The starting design is a nanobody of 113 residues, set against a Mu transposase domain-containing protein from Bacillaceae.

Target sequence: MGTVKPLFPTSRWESREVSKDCFISYLGNKYSVPFRFASQRVKIRVTLEQELEIYDELECIAQHPLISEKAKMSMKAEHFEGIHSAKKRAEAKES

Starting design: QVQLVESGGGLVQPGRSLRLSCAASGYTGDIILMAWYRQAPGKQRELVASILLSGWTNYADSVKGRFTISRDNGKNTVYLQMNSLKPEDTAVYYCNVNLSPYWGQGTQVTVSS

Backbone model:
Amino acid sequence: MGTVKPLFPTSRWESREVSKDCFISYLGNKYSVPFRFASQRVKIRVTLEQELEIYDELECIAQHPLISEKAKMSMKAEHFEGIHSAKKRAEAKES
Amino acid sequence: QVQLVESGGGLVQPGRSLRLSCAASGYTGDIILMAWYRQAPGKQRELVASILLSGWTNYADSVKGRFTISRDNGKNTVYLQMNSLKPEDTAVYYCNVNLSPYWGQGTQVTVSS
Repeated sequence: MGTVKPLFPTSRWESREVSKDCFISYLGNKYSVPFRFASQRVKIRVTLEQELEIYDELECIAQHPLISEKAKMSMKAEHFEGIHSAKKRAEAKES
Repeated sequence: QVQLVESGGGLVQPGRSLRLSCAASGYTGDIILMAWYRQAPGKQRELVASILLSGWTNYADSVKGRFTISRDNGKNTVYLQMNSLKPEDTAVYYCNVNLSPYWGQGTQVTVSS
């Protein structure tokens, strides 16, 4: 039986737009998201462990330690995996 | 095949400046993120600075205010202006694009009196 972790009914969920750079902004910092979600809306929350969780519907698509400073980036290499191959082949066709 | 070529390193006295360059070639996708890393002997490679295609930048605390990252999107080239160099900045500097597993040979920066 699949078990989906229940969302707290009063959790502080927020929506964010994923930039074309594949990042969302939260409290003055940027956090990467898998590049397939570029230009889409996602939902975010901060856990009790001070982790920023990023969701597409019920799927957690990224998790980052929450940054307490400003003007910093949190980046995950897996969010960029395959980007140079898939996207460039399409662009080469257009050239 | 992706190729990254770093240049601009050298031996300098503390307090002096260097400007590093890195050209990316053979890259067939968008270069969204460009970054500089450095690795001193016996230490792990660490992020120094990064810059998004949009121009947004991030710096390690140890270099903030002294180093400036920039990019020329028309040339797929990233730069690192290093001012007020300290012996602690001694390392091999590597560039990277899109957090990919491709690395160049790096360029040695040595800051010593």

All structures and binding outcomes here are computed predictions, and nothing has been measured in an assay. Residues are numbered sequentially along each chain, not by an antibody scheme.

The binder's CDR2 lies against target D21, F23, K30 and the stretch from A71 to M73. CDR1 and CDR3 share a largely nonpolar surface formed by target M75, F80 and I83, and both reach target H84. Each mutant is built from the best design so far and compared with it.

Binder G29, in CDR1, only grazes target I83, H84 and K88. What does G29Y do?

Prediction: The mutation is harmless but brings no gain, so it is not kept. The tyrosine rests on target I83, H84 and K87, while binder Y102 loses its contact with H84. The gain and loss may cancel.

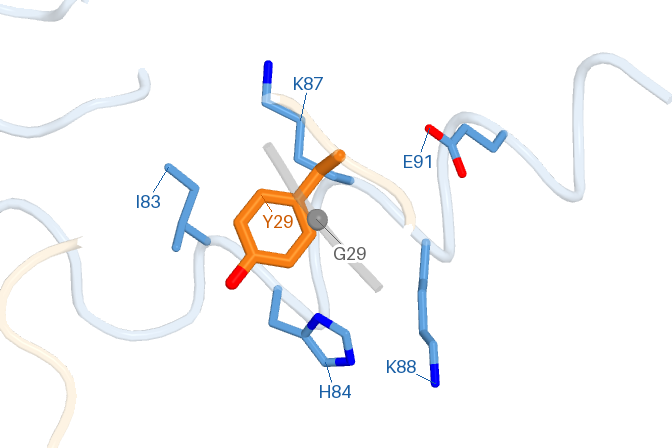
G29Y near target I83, H84 and K87, with the old side chain gray, the new one orange and target residues blue. The close-ups each come from a single predicted structure, whose polar contacts are dashed; the description keeps to bonds found in a majority of the models.

Next along CDR1, binder D30 has no steady contact with the target. How does D30T fare?

Prediction: It is very helpful and is carried forward. The threonine only brushes target I83, but binder T28 gains hydrogen bonds and packing with target H84, while binder I32 and N98 come off I83. The benefit may be indirect, with a neutral, branched residue settling the loop against H84.

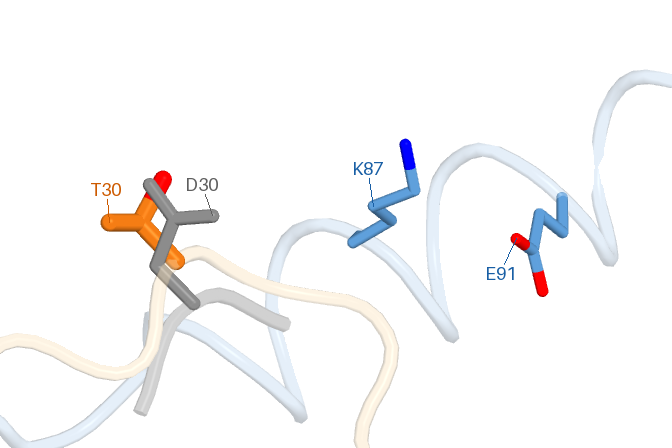
D30T with target K87 and E91.

Binder T28 now lies against target H84 and hydrogen-bonds to it. What follows from T28L?

Prediction: This mutation is very harmful. Leucine hardly reaches H84, and binder V2 and Y102 lose their contacts with it, although binder I32 regains target I83. Leucine has no hydroxyl, and the lost hydrogen bonds probably help hold this end of the interface together.

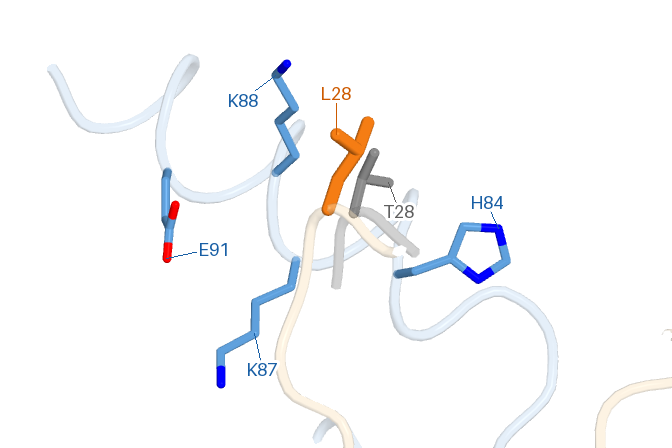
T28L with target H84, K87, K88 and E91.

In CDR2, binder W56 lies across target K30, A71, K72 and M73. What is the effect of W56Q?

Prediction: The effect is strongly harmful, and the binder can no longer be placed on the target with confidence. A smaller, polar glutamine probably cannot replace a broad ring that covers methionine and the hydrocarbon parts of lysines.

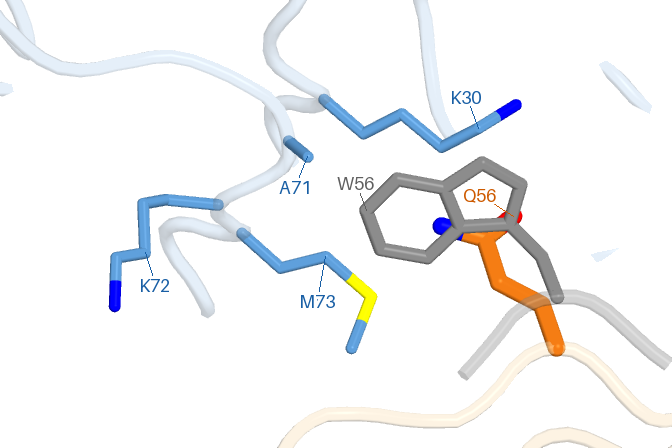
W56Q with target K30, A71, K72 and M73.

Binder G29 lightly touches target I83 and H84 in the best design so far. What about G29S?

Prediction: Serine here is very harmful. It forms a hydrogen bond to target H84, but binder T28 loses its own bonds to that residue and binder V2 comes away from it. Since tyrosine is tolerated in the starting design, size is an unlikely cause. Serine may instead compete with T28 for H84.

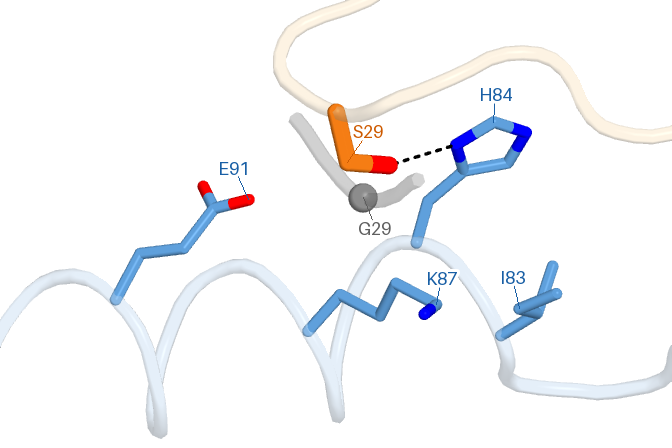
G29S with target I83, H84, K87 and E91.

Binder L53, in CDR2, makes only glancing contact with target D21. Does L53K change anything?

Prediction: The swap is harmless, with about the same result, and leucine stays. Lysine also just grazes D21 and forms no salt bridge, which may be why the opposite charge adds nothing.

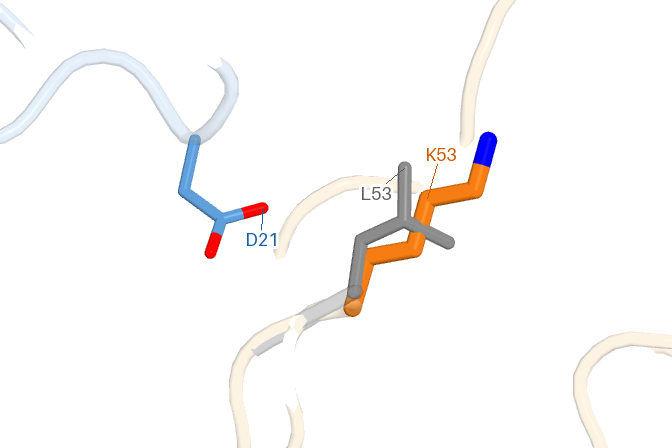
L53K beside target D21.

With that same leucine at the edge of target D21, how does L53H compare?

Prediction: Histidine is harmful. Its contact with D21 remains marginal, while binder V2 and Y102 leave target H84 and binder D61 comes near the like charge of target E69. The local contacts do not explain why histidine fares worse than lysine.

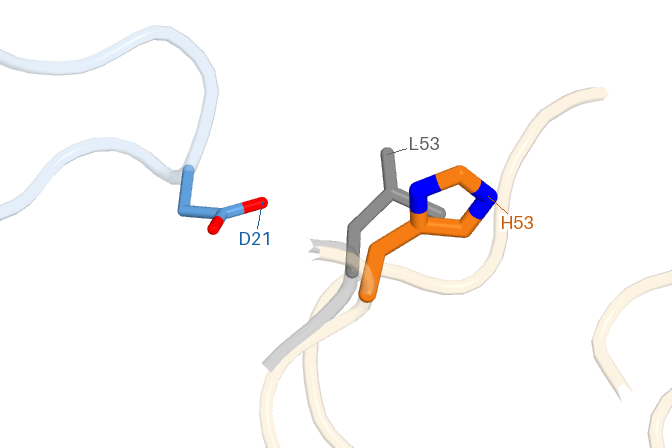
L53H beside target D21.

In CDR3, binder L99 nestles against target M75, A77 and F80. What happens with L99Y?

Prediction: The mutation is very harmful and leaves no reliable binding arrangement. This nonpolar patch probably suits a compact aliphatic side chain better than a long, rigid ring with a polar tip.

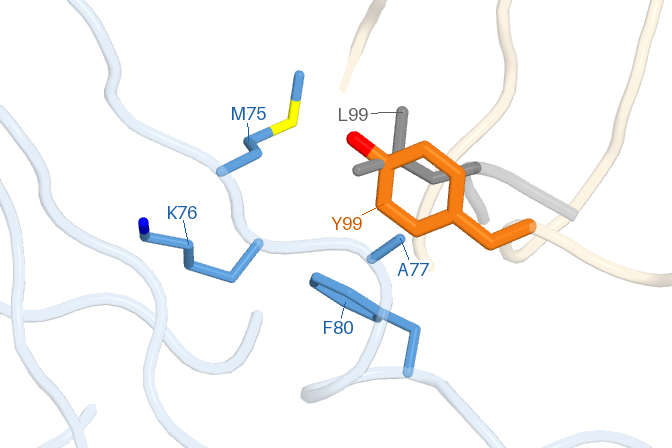
L99Y with target M75, K76, A77 and F80.

Binder Y102, also in CDR3, leans on target H84. What does Y102L bring?

Prediction: It proves very harmful. Leucine finds no steady target contact, and H84 also loses its packing with binder V2 and its hydrogen bonds with binder T28. The aromatic ring may support the whole group of residues around H84.

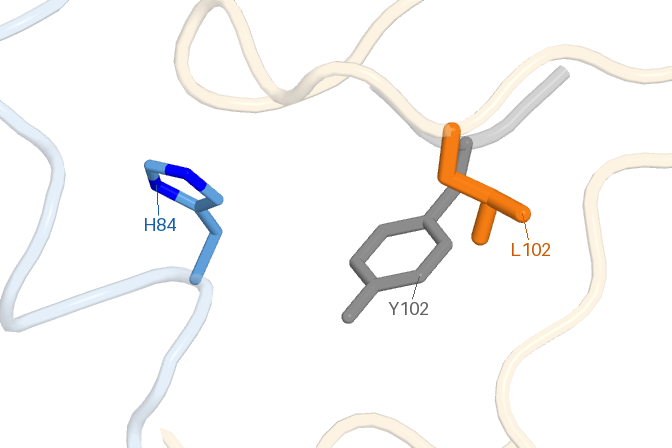
Y102L with target H84.

Binder L99 still sits on target M75, A77 and F80. How does L99H turn out?

Prediction: Like tyrosine, histidine is very harmful, and the binder's placement becomes uncertain. Both put a flat ring with polar atoms on a nonpolar patch, suggesting that shape and polarity matter here beyond size alone.

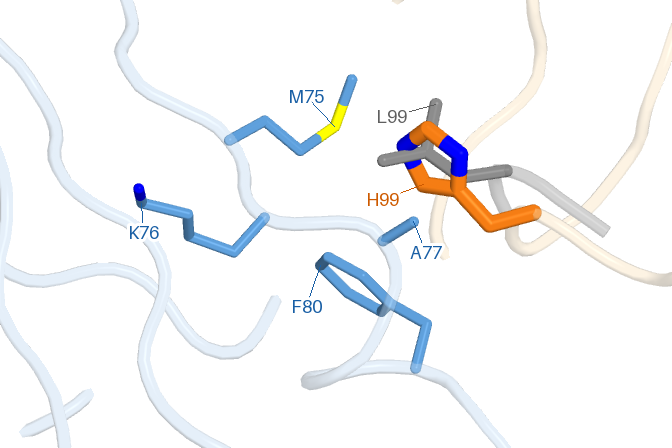
L99H with target M75, K76, A77 and F80.

Binder I32, in CDR1, contacts target D21 and F80. What comes of I32L?

Prediction: The mutation is helpful and joins D30T in the best design so far. Leucine keeps those partners and adds target C22 and I83. Binder L33 gains target F80, and binder T28 gains a hydrogen bond to the backbone of target H84, though binder Y102 leaves H84. Moving the branch one carbon outward seems to fit this surface better.

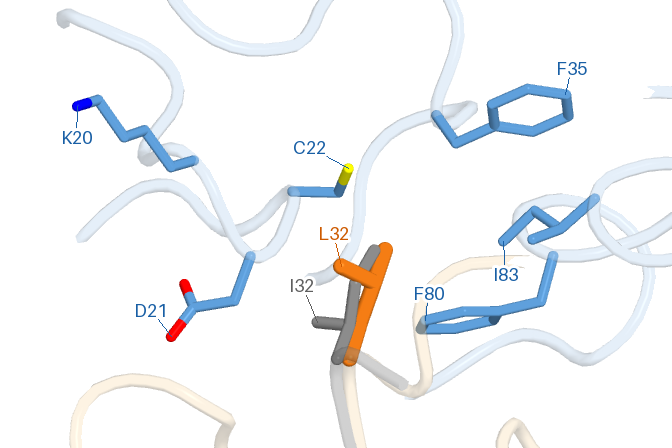
I32L with target D21, C22, F80 and I83.

Its neighbor, binder L33, now rests on target M75 and F80. What does the reverse swap, L33I, do?

Prediction: This one is very harmful. Isoleucine keeps both contacts and adds target F23, yet binder T28 loses its hydrogen bonds to target H84. Branching next to the backbone may shift CDR1, at a cost that the extra packing cannot repay.

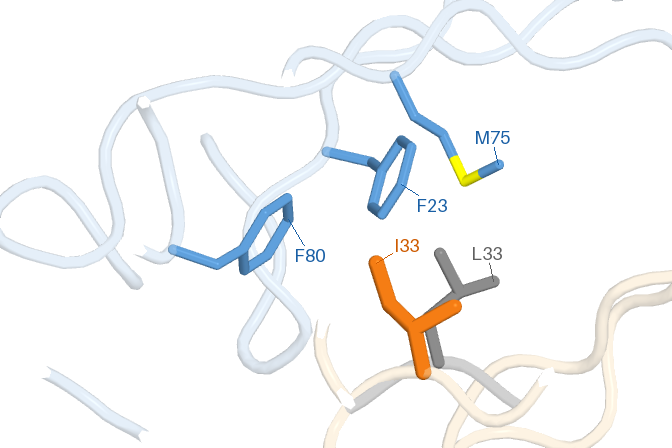
L33I with target F23, M75 and F80.

Starting again from binder L33 on target M75 and F80, what is the result of L33K?

Prediction: Lysine is also strongly harmful, and no dependable model of the complex emerges. Burying a charge against methionine and phenylalanine is probably costly. Together with L33I, this suggests a need for both the shape and the nonpolar character of leucine.

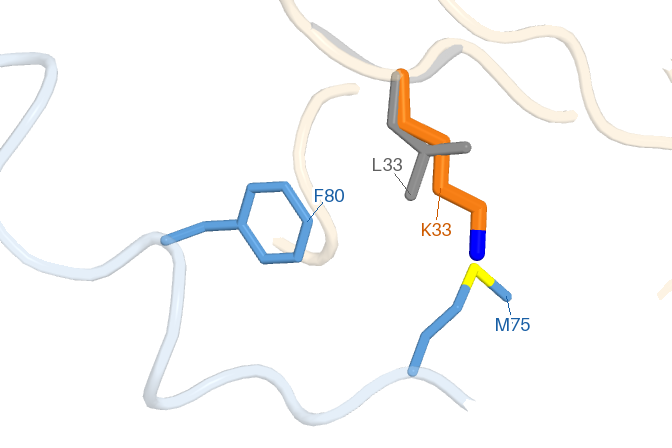
L33K laid onto the earlier design's pose, with target M75 and F80.

Binder T57, in CDR2, just brushes target M73. How does the design respond to T57R?

Prediction: The mutation is harmless, makes little difference and is not kept. Arginine has no steady target contact, so it probably points into solvent, where its length and charge are easily accommodated.

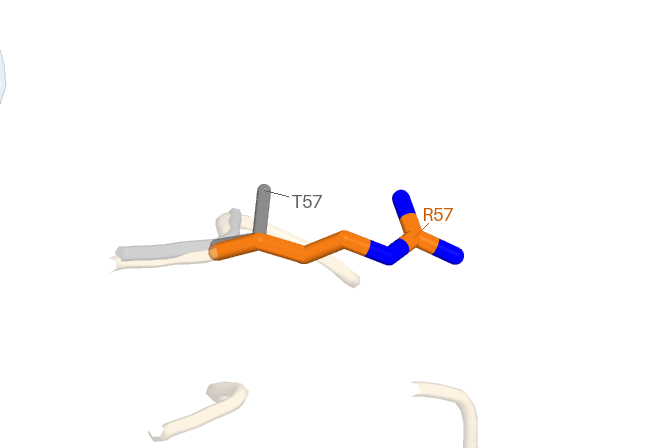
T57R, with no target residue close enough to be drawn.

Binder N58, next in CDR2, lies against target K72 and M73. What does N58D do?

Prediction: It is helpful and is carried forward with D30T and I32L. Aspartate keeps the packing and adds a salt bridge to K72 and a hydrogen bond to the M73 backbone. Binder Y27, S50 and Y102 gain contacts with target I83, M73 and H84 respectively, while binder T28 loses its bond to the H84 backbone. The likely advantage is a complementary charge with almost no change of shape.

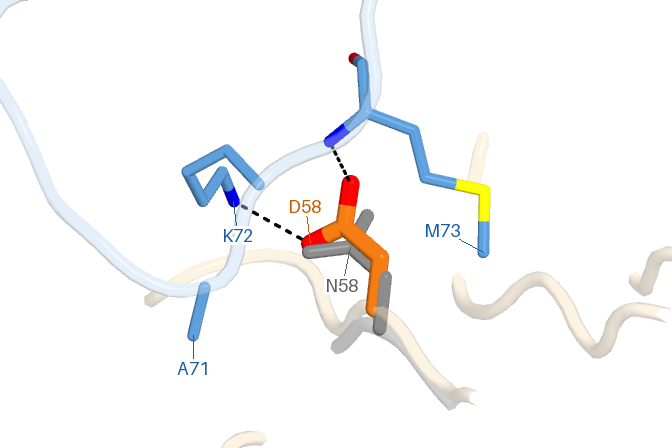
N58D with target A71, K72 and M73.

Near the new aspartate, binder W56 still covers target K30, A71, K72 and M73. What happens with W56A?

Prediction: Alanine is very harmful, leaving the binder without a trustworthy position on the target. A methyl group presumably leaves bare most of the surface that tryptophan covers.

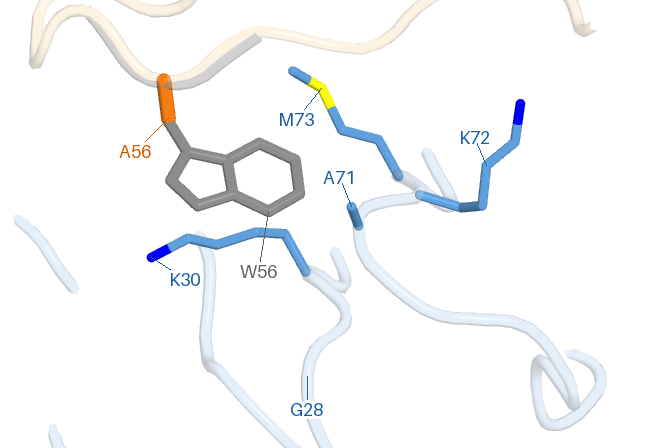
W56A laid onto the earlier design's pose, with target G28, K30, A71, K72 and M73.

Binder G26, at the start of CDR1, has only a faint contact with target H84. How does G26P fare?

Prediction: The mutation is harmful. Proline makes no steady contact, and binder V2, Y27 and L99 lose target H84, I83 and K76 respectively, although binder N98 regains I83. Proline's constrained backbone may disfavor a loop shape that glycine allows.

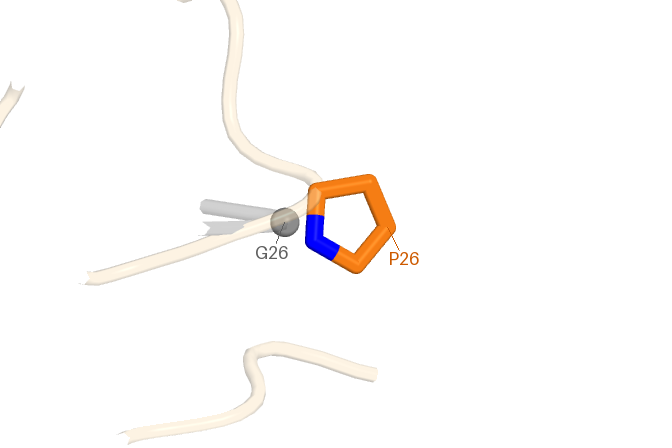
G26P, with no target residue near enough to be shown.

Binder S50, in CDR2, sits against target M73. What is the effect of S50F?

Prediction: Phenylalanine is very harmful, and the complex cannot be modelled with confidence. Although it often pairs well with methionine, there is probably no room for its ring where binder L52, W56 and D58 already surround M73.

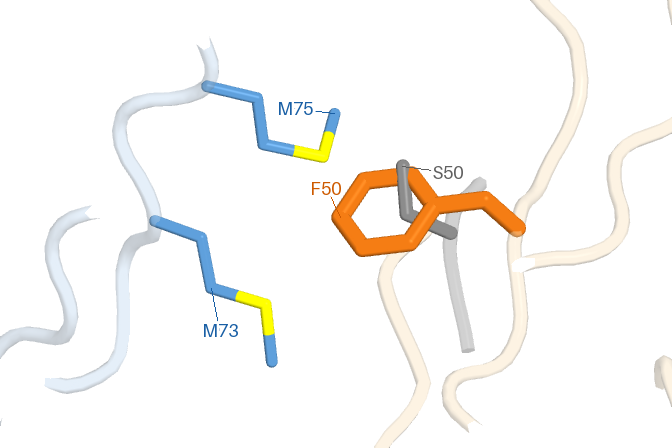
S50F with target M73 and M75.

Binder W56 spans target K30, A71, K72 and M73 as before. What follows from W56L?

Prediction: Leucine is very harmful too, again giving no reliable placement. With glutamine and alanine also faring badly, nonpolar character alone seems insufficient, and the broad, flat ring of tryptophan is probably what counts.

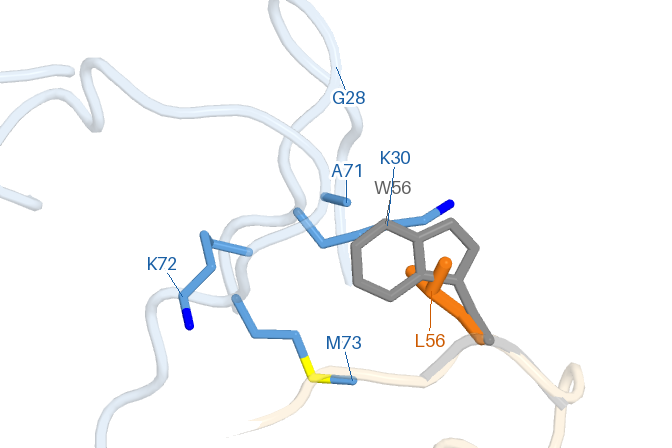
W56L laid onto the earlier design's pose, with target G28, K30, A71, K72 and M73.

The best design overall is D30T+I32L+N58D. It is predicted to bind far better than the starting design, and its interface is modelled with confidence.

Final design: QVQLVESGGGLVQPGRSLRLSCAASGYTGTILLMAWYRQAPGKQRELVASILLSGWTDYADSVKGRFTISRDNGKNTVYLQMNSLKPEDTAVYYCNVNLSPYWGQGTQVTVSS

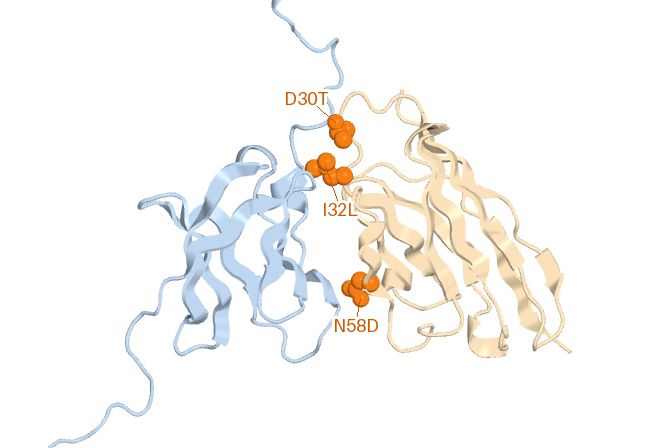
The whole final complex, with the target pale blue, the binder pale orange and the side chains that differ from the start as orange spheres.

The predictions favor a binder with closely fitted nonpolar side chains at the center: L32 against target D21, C22, F80 and I83, and L33 and L99 over target M75 and F80. On one flank, they favor the broad ring of binder W56 across target K30 and A71 to M73, an acidic D58 paired with target K72, and a small residue at binder position 50. On the other, they favor binder T28 hydrogen-bonded to target H84 and an aromatic Y102 beside it, with threonine at binder position 30 and glycine at 26 apparently supporting the loop.

They disfavor shrinking binder W56, adding bulk at 50, placing polar rings at 99, and putting a charge or a branch near the backbone at 33. Serine at binder position 29 and histidine at 53 are also best avoided, whereas tyrosine at 29, lysine at 53 and arginine at 57 are tolerated without benefit. A new contact is predicted to be a poor trade when binder T28 loses all its hydrogen bonds to target H84 in return.